Redesigning a nanobody against the antitoxin HicB

The target was the bacterial antitoxin HicB, or the part of it given here: MKDMMRYRDYFGSVHYSDEDRVFFGRVEFIRALVSYEGTDVTSLRRSFEEAVDDYLETCQAAGHVPEKPFKGSFNVRVGAALHQRVAIAASQRGMTLNKFIVEVLEREAGKDLAV

The starting binder was a 126-residue nanobody: QVQLVESGGGLVQAGGSLRLSCAASGLTSRIQATAWFRRAPGKEREFVAAIRLSDDSTYYADSVKGRFTISRDHAKNTVSLQMNSLRPEDTAVYYCAAAKIFYEEGVPNPAFYNYWGQGTRVTVSA

Here is the predicted structure of the unmutated complex.
């Protein structure tokens, strides 16, 4: 995430095309295809912000609810054995299964963040 | 700041063929899809066909499937509609439209298209 642009809770990727001599990217983590390009940092950032604004305006005009990245829930299939071990571990700590899993995920997902 | 110009319309007999072209110019780098809509006299615009520019996926209204083919020329930045087995009910003004976003469920909805051409008239005589 440190290598992405952020604007209005949307995330934009950055890539370089040597063939076209431009920087380019797309709004990530949504199904809609929203793309942008620029020739330098300033123009690329501006194009990203305009693309997000255009997406939101188009959705509003069409009566369509804009997609949001990262709704805070997702599904995993962990298998019966791991399910049992995680449930027991949560119970031993006096936590719900959900709270225990969230704490584990926060710890593991945070290991790559520099302070 | 995208300009779309349609061409290829005209008069044709039922059962005949026409090929429409849409040339795009201006700030086209953020266009994700190009579509054709049509409007018959006294009716509202209806979706005909669309192409997603990222991978050339195509979409068709049921009324034209098997008869019309949308395609694009990457080198010329043009999108074409090959219309075969034309019927009198295909008579309409055909409009090229372009969208800055692509959302599959929004393909037939004209509200998702940001730029529109002036239209080219197709008349199919009995």
């Amino acid at each position: 995430m440190k290598d992405m642009m952020r604007y209005r809770d949307y995330f934009g990727s950055v890539h370089y095309s040597d063939e076209d001599r431009v920087f380019f990217g797309r709004v990530e983590f949504i199904r809609a295809l929203v793309s942008y390009e620029g020739t330098d940092v300033t123009s690329l950032r501006r194009s990203f912000e305009e693309a997000v604004d255009d997406y939101l305006e188009t959705c509003q005009a069409a009566g369509h609810v804009p997609e949001k990245p990262f709704k805070g829930s997702f599904n995993v299939r962990v298998g019966a054995a791991l399910h049992q071990r995680v449930a027991i571990a949560a119970s031993q700590r006096g936590m719900t299964l959900n709270k225990f899993i969230v704490e584990v995920l926060e710890r593991e997902a945070g290991k790559d963040l520099a302070v | 700041q995208v300009q779309l110009v349609e061409s290829g319309g005209g008069l044709v007999q039922a059962g005949g063929s026409l090929r429409l072209s849409c040339a795009a110019s201006g700030l086209t780098s953020r266009i994700q899809a190009t579509a054709w809509f049509r409007r018959a006299p006294g009716k509202e615009r209806e979706f005909v066909a669309a192409i997603r520019l990222s991978d050339d996926s195509t979409y068709y209204a049921d009324s034209v499937k098997g008869r019309f083919t949308i395609s694009r020329d990457h080198a010329k930045n043009t999108v074409s509609l090959q219309m075969n087995s034309l019927r009198p009910e295909d008579t309409a003004v055909y409009y090229c439209a372009a969208a800055k976003i692509f959302y599959e469920e929004g393909v037939p909805n004209p509200a998702f298209y940001n730029y529109w051409g002036q239209g080219t008239r197709v008349t199919v005589s009995a």

The site on HicB joined a loop and strand, Arg31 to Glu37, with a helical face bearing Asp54, Tyr55, Thr58 and Ala62, followed by His64 in a loop. The nanobody met it with its CDR1 and CDR3 loops. Numbering runs sequentially along each chain, without an antibody scheme. Every structure and binding outcome here was computed, and none was measured.

The first mutant, Tyr103Asn+Asn114Ala, seemed to diminish predicted affinity. In the starting CDR3, Tyr103 rested against the target's His64, and Asn114 hydrogen-bonded to the target's Thr58. The mutant could not be placed reliably on HicB. Losing either the ring or the hydrogen bond may have been responsible.

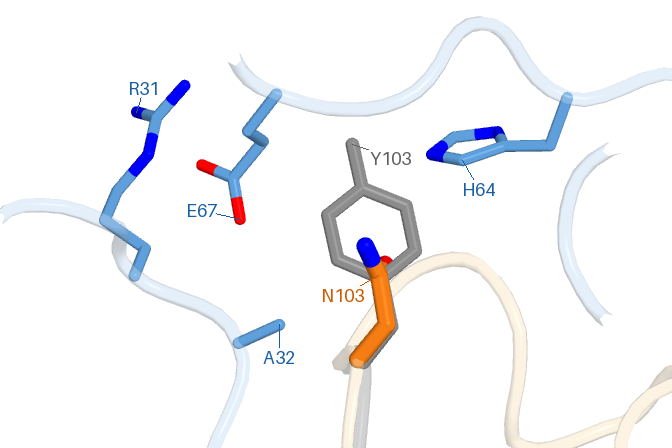
Tyr103Asn near target Arg31, Ala32, His64 and Glu67, with the old side chain gray, the new one orange and target residues blue. Throughout, dashed lines are the polar contacts of just the one model drawn; a bond that most other predictions lack is treated as absent in the text.

Carrying Ile31Leu+Lys100Leu, the binder improved on the start in predicted binding and became the best design so far. Its position 31 made no lasting contact with either side chain. In CDR3, Lys100 had formed a salt bridge with the target's Asp54, and leucine lay against the same residue without one. The bridge appeared dispensable, though this pair could not show which replacement helped.

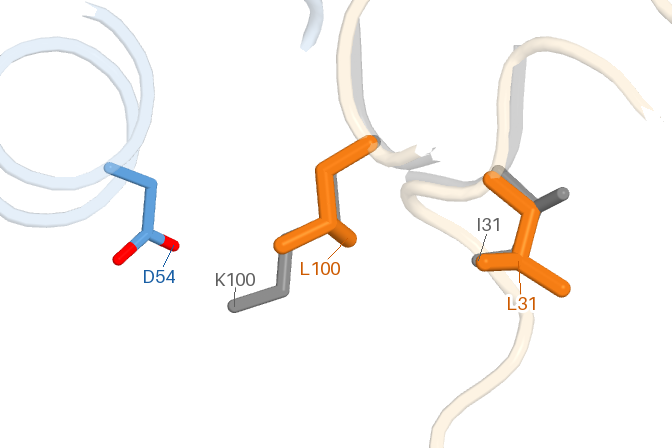
Ile31Leu+Lys100Leu with target Asp54.

The modeled grip of the Ser29Gly+Leu100Asp mutant loosened sharply, and no dependable pose emerged. Ser29 in CDR1 had hydrogen-bonded to HicB's Glu37, and glycine has no hydroxyl to offer. Aspartate at 100 would also bring a negative charge beside the target's Asp54, so both replacements were plausible culprits.

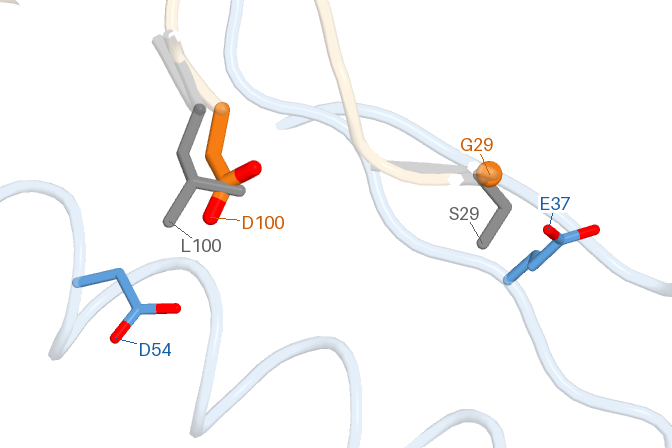
Ser29Gly+Leu100Asp laid onto the earlier pose, with target Glu37 and Asp54.

In models of the complex, Ile101Glu bound far less favorably than the best design so far. Ile101 in CDR3 had nestled among the target's Val34, Tyr55 and Thr58, spanning both parts of the site. The mutant found no convincing position, probably because burying a charge against this largely nonpolar patch is costly.

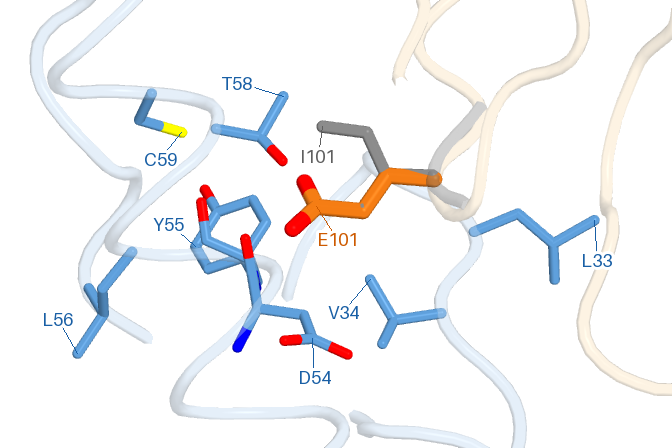
Ile101Glu on the earlier pose, among target residues including Val34, Tyr55 and Thr58.

Arg30Tyr appeared to reduce predicted affinity greatly. Arg30 in CDR1 had lain along the target's Tyr36 and Ala51 and formed a salt bridge with its Asp54. With tyrosine, the binder's placement became uncertain. A rigid, neutral ring presumably could not replace a flexible chain ending in a positive charge.

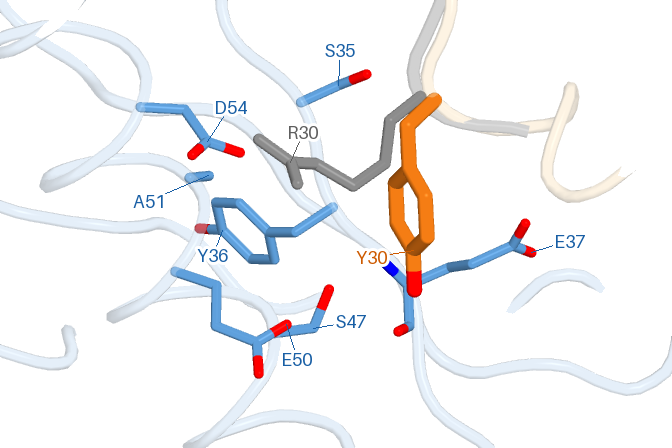
Arg30Tyr on the earlier pose, near target Tyr36, Ala51 and Asp54.

With Arg30Glu, the binder was severely impaired in predicted binding relative to the best design so far, and it lacked a reliable pose. Reversing the charge likely turned attraction to the target's Asp54 into repulsion, on a helix that also carried Glu50.

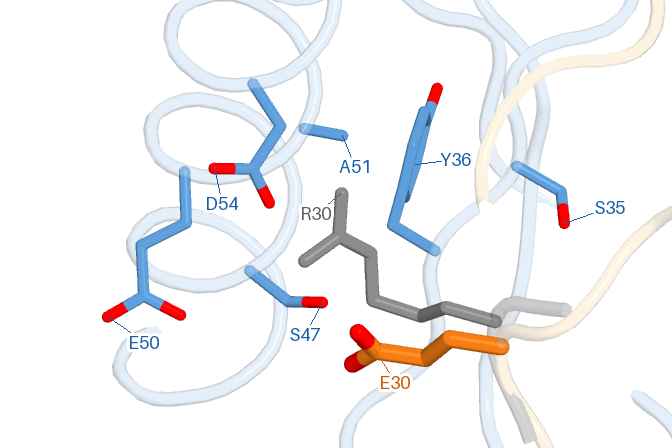
Arg30Glu on the earlier pose, near target Tyr36, Glu50 and Asp54.

The computed hold of the Leu100Lys+Ala111Gly mutant weakened. Lysine restored the salt bridge to the target's Asp54, while Gly111 in CDR3 only grazed the target's Thr58, Ala61 and Ala62, the last of which alanine had rested on. Elsewhere, the binder's Asn109 gained a hydrogen bond to the backbone of that Ala62, and its Ser29 lost packing against HicB's Glu37. The new polar contacts apparently did not cover the costs.

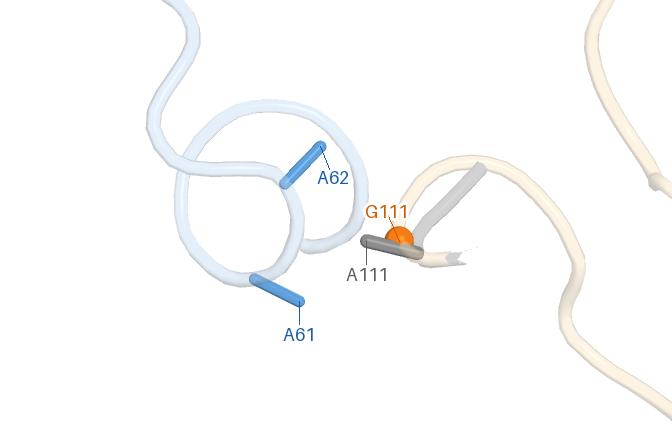
Ala111Gly beside target Ala61 and Ala62.

When modeled with HicB, Phe102Thr+Phe112Leu bound much less favorably than the best design so far. In CDR3, Phe102 had leaned on the target's Leu33 and shared a backbone hydrogen bond with it, while Phe112 covered the target's Ala62 and His64. The mutant had no trustworthy pose, suggesting that at least one ring helped seat the loop.

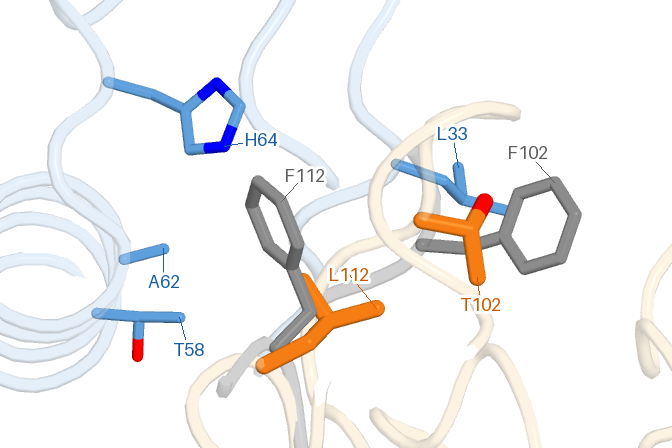
Phe102Thr+Phe112Leu with target Leu33, Thr58, Ala62 and His64.

Arg30Val seemed to cut predicted affinity steeply, leaving the binding arrangement unresolved. Valine is uncharged and probably too short to reproduce arginine's contacts with the target's Tyr36, Ala51 and Asp54. Aromatic, acidic and small nonpolar side chains had now all fared badly here, pointing to a need for reach and positive charge.

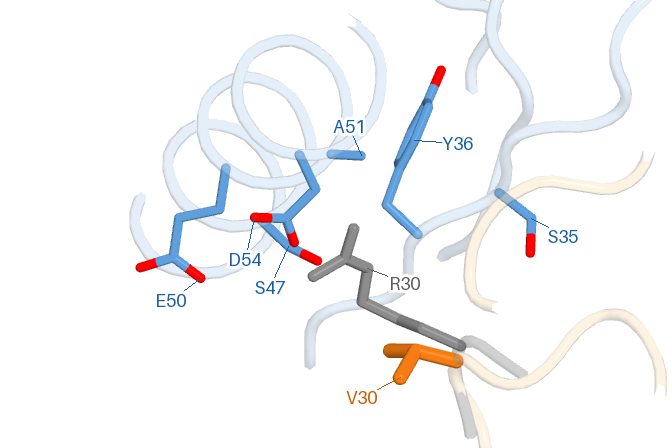
Arg30Val on the earlier pose, near target Tyr36, Ala51 and Asp54.

Carrying Ser57Ile, the binder surpassed the best design so far in predicted binding, and the replacement was carried forward. Neither serine nor isoleucine at this CDR2 position touched HicB consistently, so the contacts did not explain the gain.

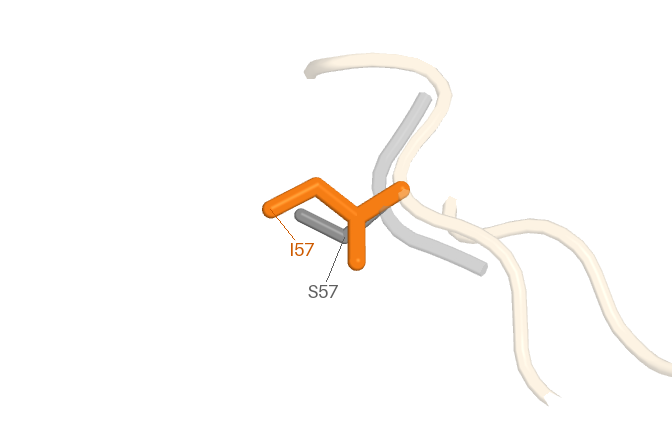
Ser57Ile, with no target residue close enough to draw.

The predicted grip of the Ser29Tyr+Ile101Ala mutant slackened greatly. Tyr29 lay against the target's Tyr36 and Glu37 but lost serine's hydrogen bond. Ala101 merely brushed the target's Leu33, Val34 and Tyr55, where isoleucine had fitted closely. An underfilled nonpolar patch was one likely cause, though its effect could not be separated from that of the tyrosine.

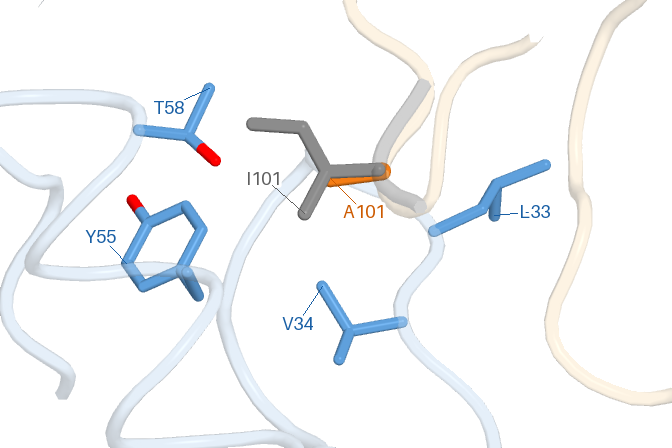
Ile101Ala with target Leu33, Val34, Tyr55 and Thr58.

In the computed complex, Ser29Gly+Arg52Tyr bound far less favorably than the best design so far and could not be positioned with confidence. Ser29 had hydrogen-bonded to the target's Glu37, whereas Arg52 in CDR2 only skimmed the target's Leu33. Ser29Gly had now featured in two large losses, but each time with a partner that might have been to blame.

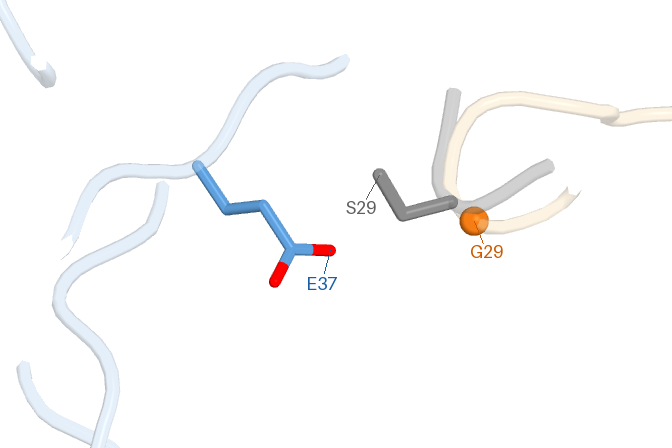
Ser29Gly beside target Glu37.

Gln32Thr+Tyr103Met appeared to lower predicted affinity. In CDR1, Thr32 kept glutamine's contact with the target's Leu33 but lost its hydrogen bond to the target's Ser35, perhaps for lack of reach. Met103 still met HicB's Ala32 and His64 but, unlike tyrosine in the best design so far, missed its Arg31. Either loss could have mattered.

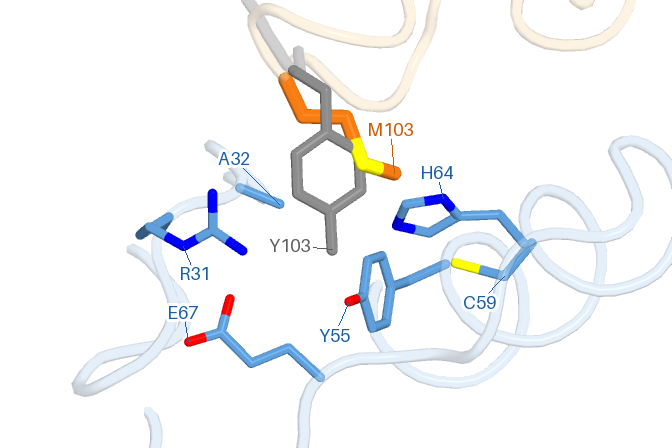
Tyr103Met near target Arg31, Ala32 and His64.

With Leu100Lys alone, the binder fell below the best design so far in predicted binding. It did so despite regaining the salt bridge to the target's Asp54 and adding contact between its own Arg52 and the target's Leu33. This isolated leucine as the favored residue. Perhaps lysine paid more to shed water than it earned from an aspartate already paired with the binder's Arg30.

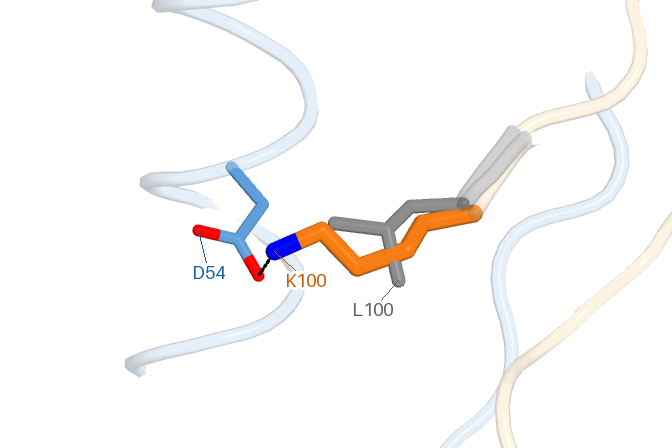
Leu100Lys beside target Asp54.

The modeled hold of the Ile101Lys mutant loosened drastically, with no credible pose remaining. Both charges had now been tried in place of the isoleucine facing the target's Val34, Tyr55 and Thr58, and the two large losses suggested that this patch needed a hydrophobic partner.

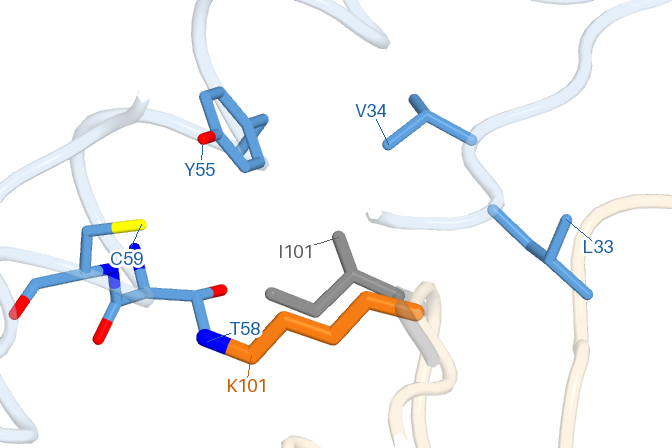
Ile101Lys on the earlier pose, near target Val34, Tyr55 and Thr58.

In models with HicB, Ala111Leu bound about as favorably as the best design so far and was not kept. Leucine sat against the target's Ala62 just as alanine had, and its extra bulk seemed to find nothing more to engage.

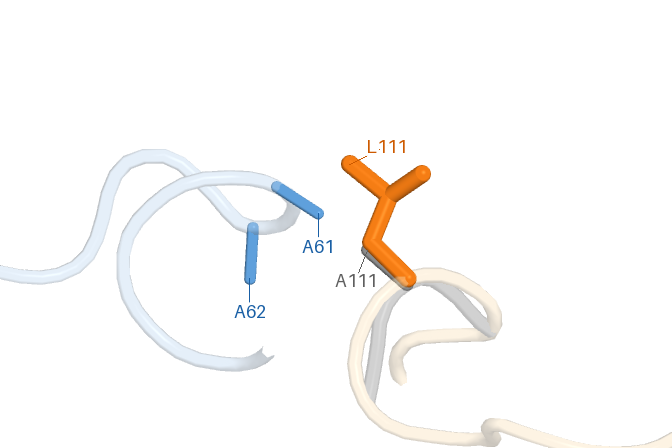
Ala111Leu beside target Ala61 and Ala62.

Tyr103Leu seemed to enhance predicted affinity and was kept. Leucine retained tyrosine's contacts with the target's Arg31, Ala32 and His64, so neither the ring nor the hydroxyl appeared necessary. A compact, branched side chain may have fitted better, although the unchanged set of partners left the cause open.

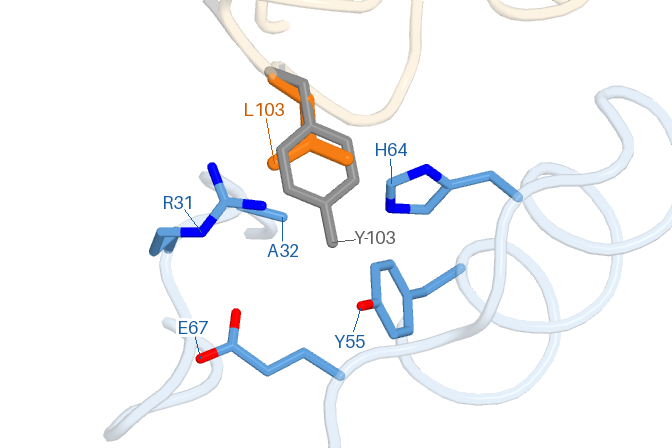
Tyr103Leu near target Arg31, Ala32 and His64.

The best design overall carried Ile31Leu+Ser57Ile+Lys100Leu+Tyr103Leu. It was predicted to bind far better than the start, with moderate confidence in its modeled interface.

Its sequence was: QVQLVESGGGLVQAGGSLRLSCAASGLTSRLQATAWFRRAPGKEREFVAAIRLSDDITYYADSVKGRFTISRDHAKNTVSLQMNSLRPEDTAVYYCAAALIFLEEGVPNPAFYNYWGQGTRVTVSA

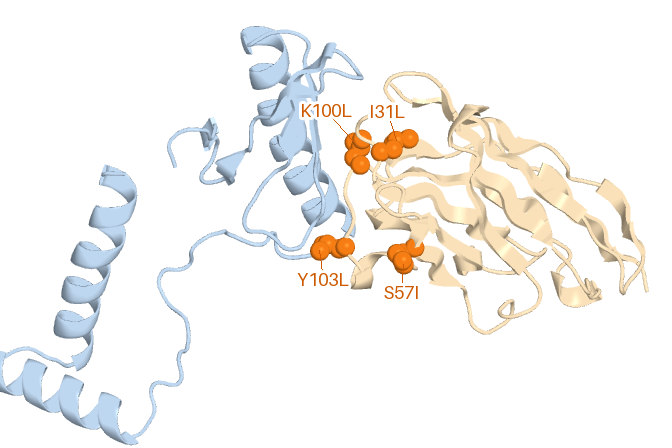
The whole final complex, with the target pale blue, the binder pale orange and the side chains that differ from the start as orange spheres.

Against HicB, the predictions most clearly favored two binder anchors: arginine at 30, reaching past the target's Tyr36 to its Asp54, and a substantial hydrophobic residue such as isoleucine at 101, against the target's Val34, Tyr55 and Thr58. Nearby in CDR3, they preferred leucine at 100 and 103, and accepted alanine or leucine at 111. Isoleucine at binder position 57 helped without an evident contact.

Paired replacements gave weaker support for keeping the binder's hydrogen-bonding Ser29, Gln32 and Asn114 and its aromatic Phe102 and Phe112. The predictions argued against giving up Arg30, placing either charge at 101, or trading leucine at 100 for lysine simply to gain another salt bridge.